Q: The target is a type II toxin-antitoxin system RelE/ParE family toxin from an unclassified Mesorhizobium.

Target sequence: MRLVWTTSAKQDLGEIVTYIWYDSPSAAKRIRERVEKTTRYLRSQPYMGRVGELPDTREAFVPPSYRIVYRISDGTVSILRVLHTSRQWPPGPDAPADESS

Starting nanobody, numbered sequentially: EVQLVESGGGLVRAGGSLRLSCAASLRTFSSIKGYIGWFRQDPGKEREFVAAIRLSSDGTSYPDSVKGRFTISKDNARNAVYLQMNNLKPEDTAVYYCAVEIWLDNGISSEEYWGQGTQVTVSS

Folding the sequences together gives this model.
């Protein structure tokens, strides 16, 4: 299937990688590589993730602490978000995540 | 292809200082997302992260083993990066490698390049 990244998902990945980089560039590289590997796997196995909380979404785990929120539509896997597993998703009523910025 | 050339290694007594340089064949640091930095390796061991600086900004990262003793800096005009190593200890003895990681498409993929290494030996 075709794989595309939304602007929000690209921003999420960049923020995660930069945050980890200040502690450990090696750890940042490892998480980036795991996310990329998981998205390649989603191209061939798009239903491997669990059904997501929002309609028409699914979620794939990225060890040790991240998840990918994605959608399957019209032969395309769209990467919507990349989130730490402890982060609330969907956001609460006042979360400024992607719509207010 | 990116080429990295290290210089400035050598023999120094414990407590001394040494400055490593890495010249990069990159055209413009400030337009490139990613980092350039230093790793070191003892024979038979895995490479250890030493210091890194962002290419497009001034953000730096160090492990606890060198914080306060080592300082990384860059010269965008010369496409060079420097490692000032102060208060050197025998355990700092290693081959020091310059490396660059270029982040493509906000980090979705990357390219990684390594220099050939320069020996640093710290004696009593």
């Amino acid at each position: 299937m075709r794989l595309v990244w939304t602007t929000s998902a690209k921003q999420d990945l960049g923020e995660i990688v930069t945050y980890i980089w200040y502690d450990s560039p090696s750890a940042a590289k490892r998480i980036r590589e795991r996310v990329e590997k998981t998205t390649r796997y989603l191209r061939s196995q798009p239903y491997m993730g669990r059904v997501g909380e929002l309609p028409d979404t699914r979620e794939a785990f990225v060890p040790p602490s991240y998840r990918i929120v994605y959608r399957i539509s019209d032969g395309t896997v769209s990467i919507l978000r990349v989130l730490h597993t402890s982060r609330q998703w969907p956001p609460g009523p006042d979360a400024p995540a992607d719509e207010s910025s | 292809e990116v080429q990295l050339v290290e210089s400035g290694g050598g023999l120094v007594r414990a407590g001394g200082s040494l400055r490593l340089s890495c010249a990069a064949s990159l055209r413009t640091f400030s337009s490139i997302k990613g980092y350039i930095g230093w790793f070191r390796q003892d024979p038979g061991k895995e490479r250890e992260f030493v210091a890194a600086i962002r290419l497009s900004s001034d953000g730096t990262s160090y492990p606890d083993s060198v914080k306060g003793r080592f300082t990384i800096s860059k010269d965008n005009a010369r496409n060079a990066v420097y490692l000032q190593m102060n208060n050197l200890k025998p355990e700092d003895t290693a081959v020091y490698y310059c490396a660059v990681e270029i982040w493509l498409d906000n980090g979705i993929s990357s390219e990684e390049y390594w220099g050939q290494g320069t020996q640093v030996t710290v004696s009593s």

A: All structures and outcomes here are computed predictions, not measurements.

Q: The first step is R54->Y in the binder's CDR2, where arginine rests against the target's W21. Should the variant bind worse than the starting design, our reference?

A: Yes, it is predicted to bind worse, so R54 stays. Its placement is uncertain, but a rigid aromatic ring may fit poorly beside the tryptophan.

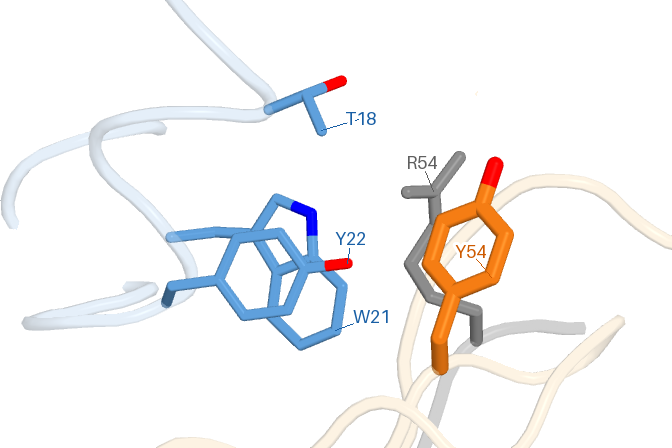
R54->Y near target T18, W21 and Y22, with the old side chain gray, the new one orange and target residues blue. Only one of the repeated predictions is pictured each time, with dashes for its possible hydrogen bonds; the description keeps to bonds found in a majority of the models.

Q: In CDR3, G107 makes a backbone hydrogen bond to the target's R32. Would G107->D make binding worse or better?

A: Neither, by prediction, and glycine stays. Aspartate could in principle pair with arginine, but the modelled complex is too uncertain to show that.

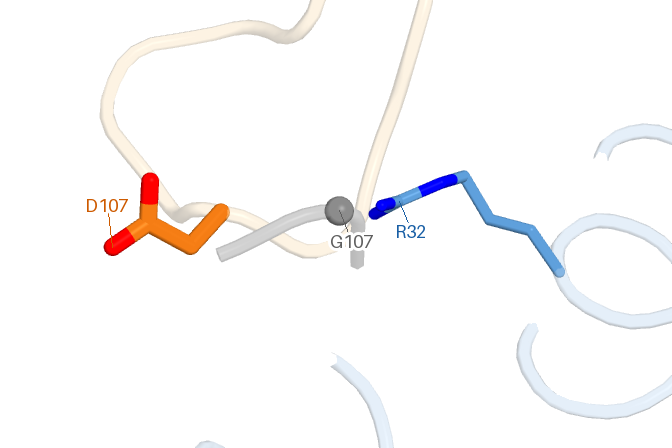
G107->D beside target R32.

Q: S61 in CDR2 lies against the target's W21, Y22 and P25. Does the nanobody bind better with S61->G?

A: No, worse is the prediction, and the mutation is dropped. No reliable arrangement emerges, though removing the side chain plausibly costs a close fit against those rings.

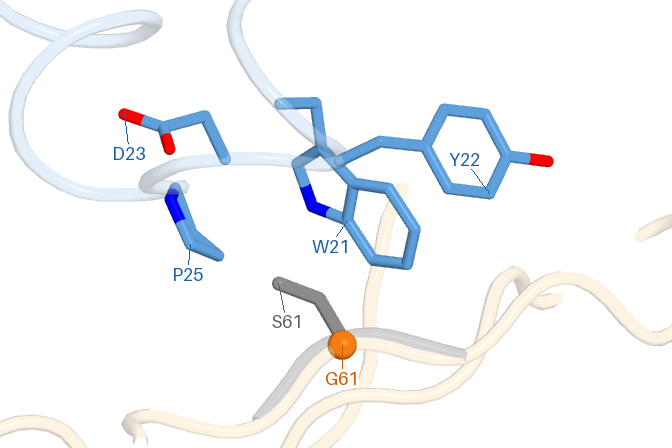
S61->G overlaid on the reference's pose, with target W21, Y22, D23 and P25.

Q: A52, also in CDR2, touches the target's W21. What is the predicted effect of A52->L?

A: Decline, so alanine is kept. The new contacts are unclear, but leucine may need more room than the tryptophan leaves.

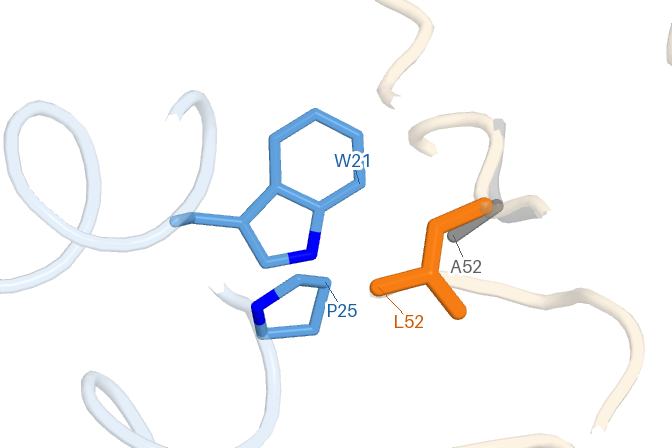
A52->L overlaid on the reference's pose, with target W21 and P25.

Q: D105 in CDR3 forms a salt bridge with the target's K10. Would D105->E bind more weakly or more strongly?

A: Probably neither; the predictions are roughly equal, and D105 remains. Keeping the negative charge may be enough, although the structure is too doubtful to say whether the bridge survives.

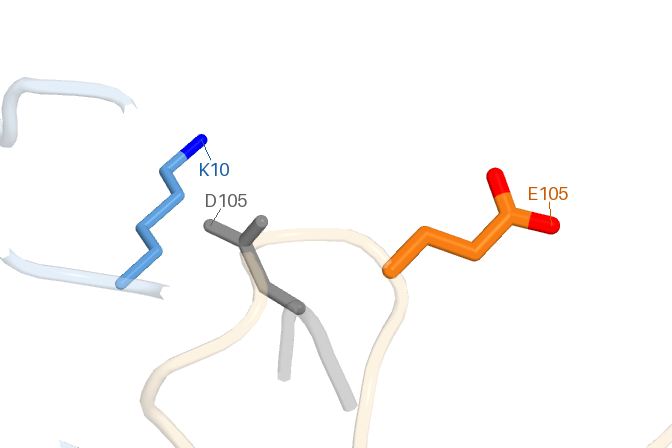
D105->E beside target K10.

Q: S110 in CDR3 only grazes the target's R32. Should S110->K bind worse than the reference?

A: Yes, it is expected to, so serine stays. The binder's position is unresolved, but a positive charge near the target's K29 and R32 could be repelled.

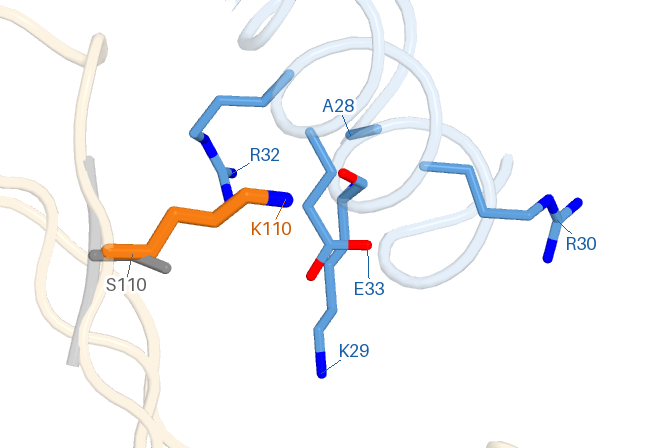
S110->K overlaid on the reference's pose, with target K29, R30, R32 and E33.

Q: I53 in CDR2 has marginal contact with the target's W21. Would I53->D make binding worse or better?

A: Worse, in the prediction, and it is set aside. With no dependable structure, one guess is that replacing a hydrophobic side chain with a charge unsettles the strand carrying A52 and R54.

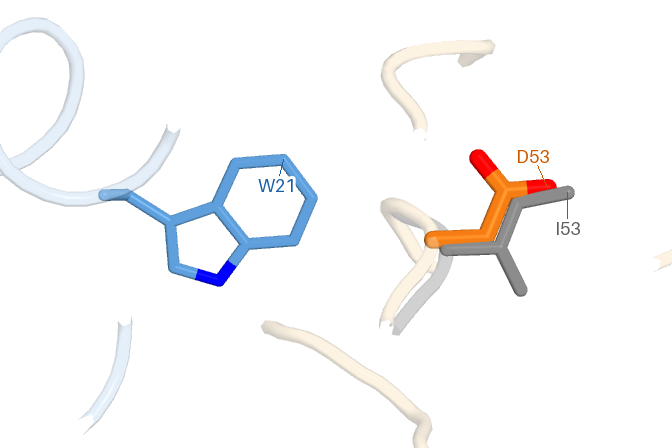
I53->D overlaid on the reference's pose, with target W21.

Q: Back to S110, at the edge of the target's R32. Is binding better with S110->R?

A: No, it is predicted to be worse, and the reference holds. The geometry is again uncertain, but arginine and lysine both suggest that a long, positive side chain suits this basic patch poorly.

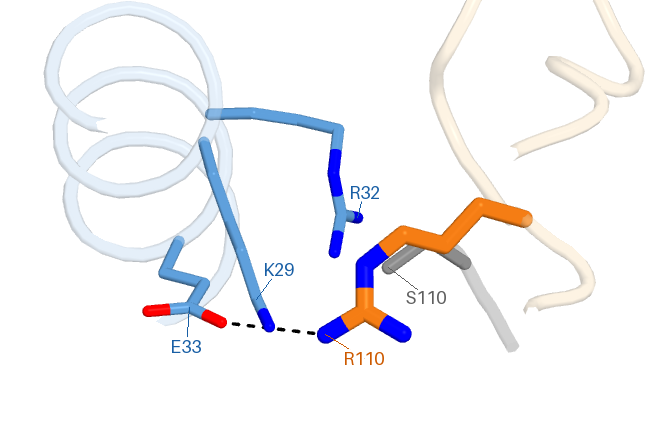
S110->R near target K29, R32 and E33.

Q: What is the predicted effect of S110->G, at that same light contact with the target's R32?

A: None, so serine is retained. Glycine also just brushes R32, suggesting that the serine side chain contributes little in this design.

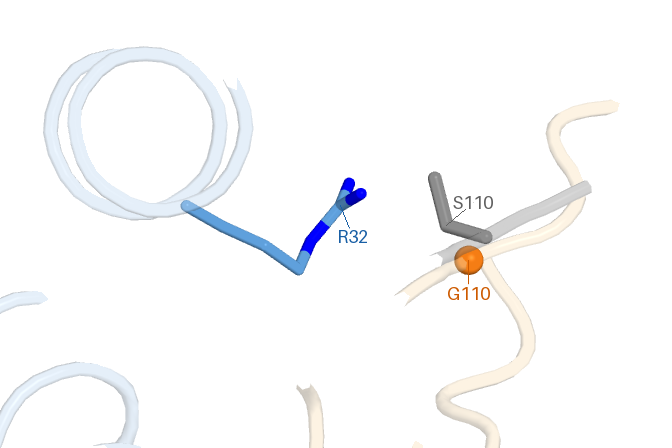
S110->G beside target R32.

Q: Would S61->F, replacing the serine against the target's W21, Y22 and P25, bind more weakly or more strongly?

A: More weakly, the model suggests, and S61 stays. The contacts cannot be trusted, but since glycine also loses, the site may need a small side chain that fills it without crowding.

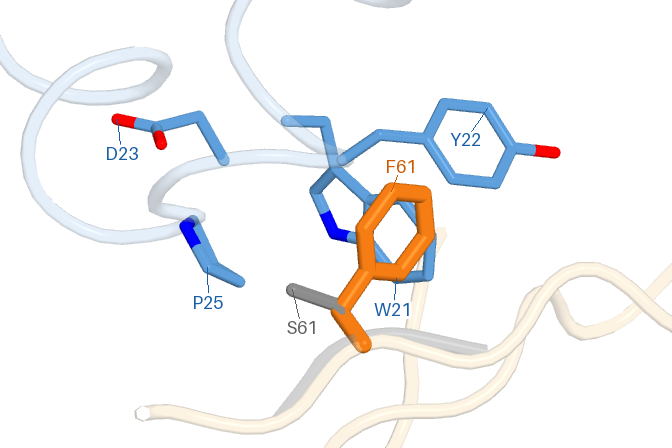
S61->F overlaid on the reference's pose, with target W21, Y22, D23 and P25.

Q: G107 still has its backbone hydrogen bond to the target's R32. Should G107->F bind worse than the reference?

A: No, it is predicted to bind far better and becomes the reference. The phenylalanine lies across the target's L13, G14, V17 and T18. It probably buries a largely nonpolar stretch of helix, where G14 leaves room for a ring. Neither glycine nor charged aspartate offers such a surface.

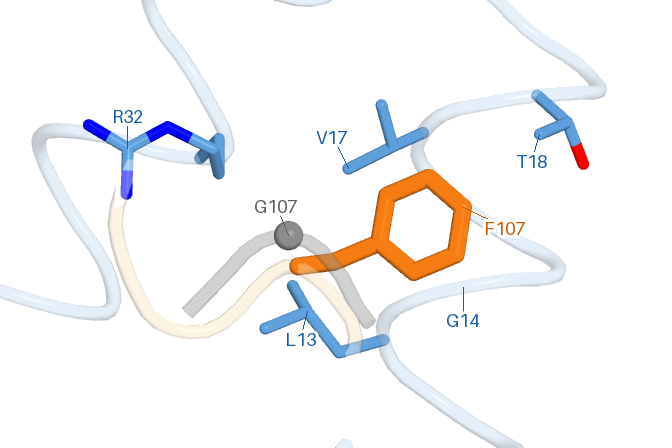
G107->F with target L13, G14, V17, T18 and R32.

Q: With F107 in place, R54 still leans on the target's W21. Would R54->G make binding worse or better?

A: Far worse, by prediction, so it is discarded. The model cannot place this variant reliably. Glycine presumably leaves W21 less covered and may loosen CDR2.

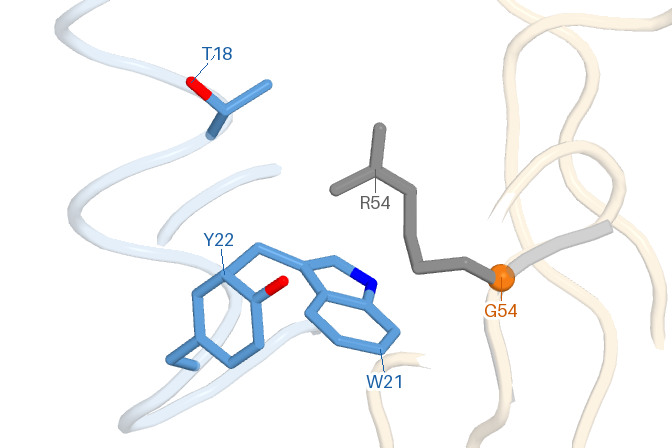
R54->G overlaid on the reference's pose, with target T18, W21 and Y22.

Q: Does the nanobody bind better with R54->L, at that same contact with the target's W21?

A: Yes, better in the prediction, and L54 joins F107 in the reference. Leucine keeps the contact with W21. A medium-sized aliphatic side chain may cover the ring without arginine's charge or tyrosine's bulk, while supplying the surface glycine lacks.

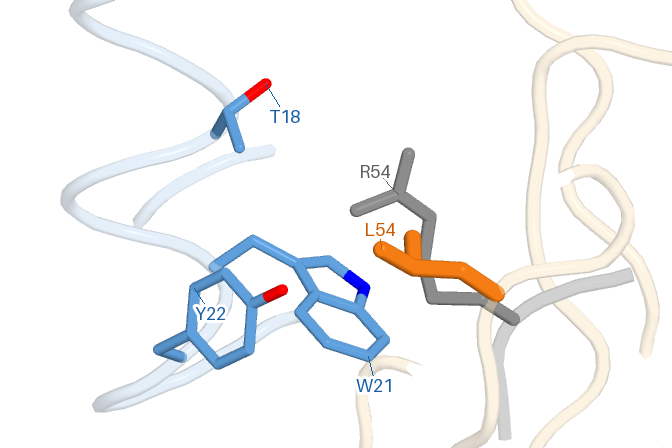
R54->L near target T18, W21 and Y22.

Q: A52 still sits against the target's W21. What is the predicted effect of A52->L on this new reference?

A: Decline, and a large one, so A52 stays. The structure is again doubtful, but a loss on both backgrounds points to a tight space.

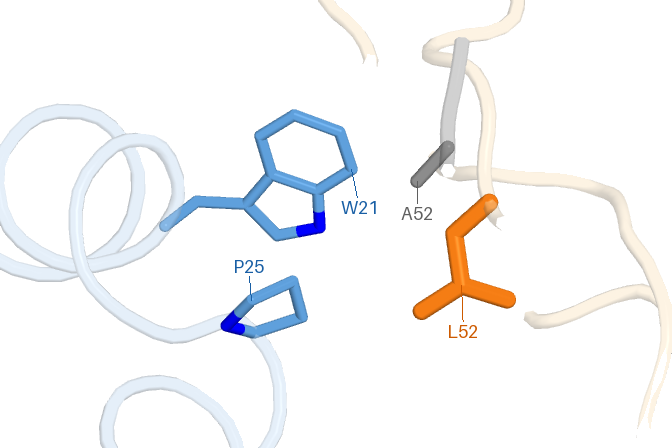
A52->L with target W21 and P25.

Q: G59 in CDR2 skims the target's W21 and Y22. Would G59->S bind more weakly or more strongly?

A: Much more weakly, the prediction says, so glycine is kept. Serine does settle against Y22, and that contact does not explain the loss. The loop may need a backbone shape that glycine adopts more easily.

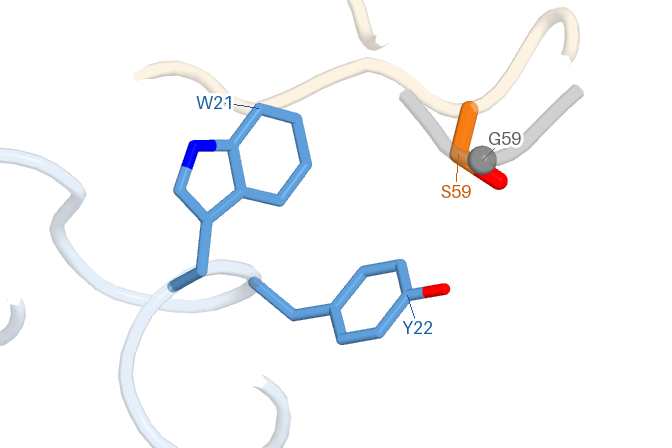
G59->S near target W21 and Y22.

Q: I108 in CDR3 contacts the target's W5 and K10, and its backbone hydrogen bonds to R32. Should I108->V bind worse than the reference?

A: No, it should bind better by prediction, and it becomes the reference. Valine keeps all those contacts. Elsewhere, D105 regains its salt bridge with the target's K10, F107 adds a backbone hydrogen bond to R32, and S110 closes against R32. The smaller side chain may let the whole loop seat more snugly.

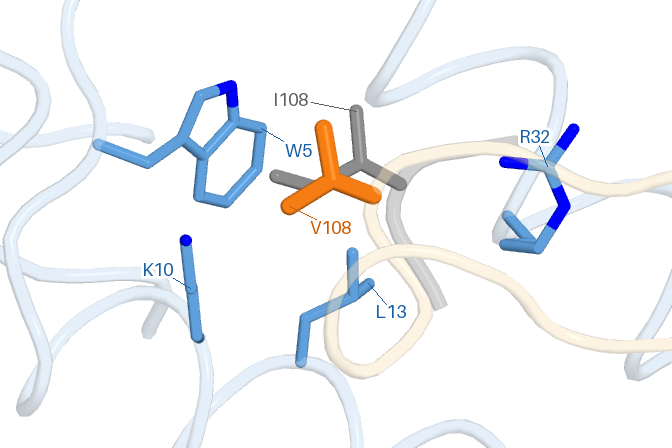
I108->V with target W5, K10, L13 and R32.

Q: L54 rests on the target's W21. Would L54->I make binding worse or better?

A: Neither, as modelled, so leucine stays. Isoleucine also lies against W21, suggesting that size and hydrophobicity matter more here than branching.

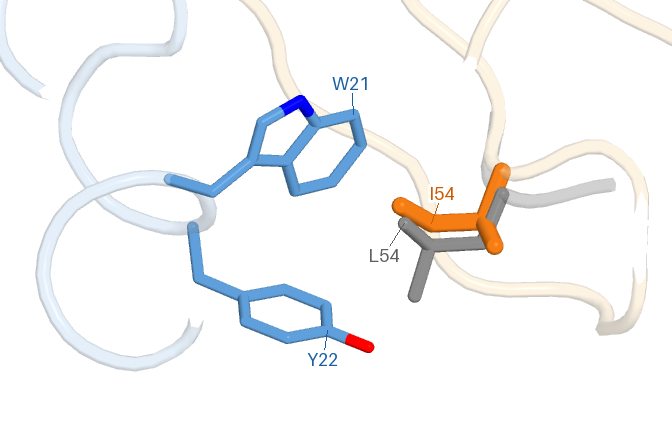
L54->I near target W21 and Y22.

Q: Which design is best overall?

A: The one carrying G107->F, R54->L and I108->V. It is predicted to bind far better than the start, and its interface is modelled with confidence.

Its sequence: EVQLVESGGGLVRAGGSLRLSCAASLRTFSSIKGYIGWFRQDPGKEREFVAAILLSSDGTSYPDSVKGRFTISKDNARNAVYLQMNNLKPEDTAVYYCAVEIWLDNFVSSEEYWGQGTQVTVSS

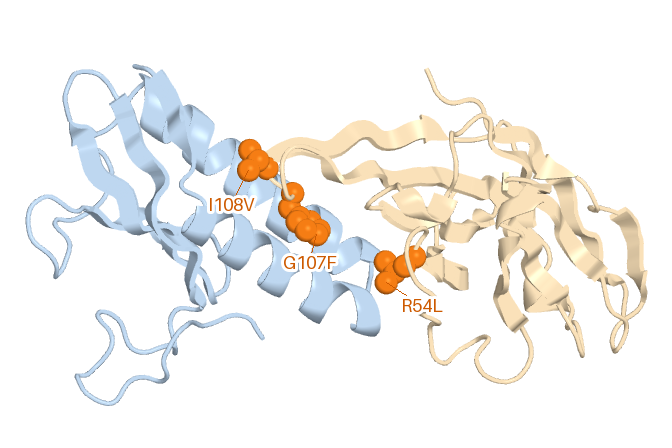
The final complex, with the target pale blue, the binder pale orange and side chains that differ from the start as orange spheres.

Q: What does this target want from a binder?

A: The predictions favor close cover of the target's W21, supplied by the binder's Y35, A52, L54, S61 and W103, with Y35, F49 and S61 against the target's P25. Position 54 does best with a medium aliphatic side chain, leucine or isoleucine. The favored residues nearby are small: alanine at 52, glycine at 59 and serine at 61, which in the final model hydrogen bonds to the backbone of the target's W21 and Y22.

In CDR3, they favor phenylalanine at 107 over the target's L13, G14 and V17, the source of the largest gain, and a compact valine at 108 against W5 and K10. The backbones of both binder residues hydrogen bond to the target's R32, as does S110. Acidic residues meet the target's positive charges: D105 with K10, E101 with R32 and E112 with K29, though no step removes those charges to test them.

The predictions disfavor lysine or arginine at binder position 110, aspartate at 53, leucine at 52, serine at 59, phenylalanine or glycine at 61, and tyrosine or glycine at 54.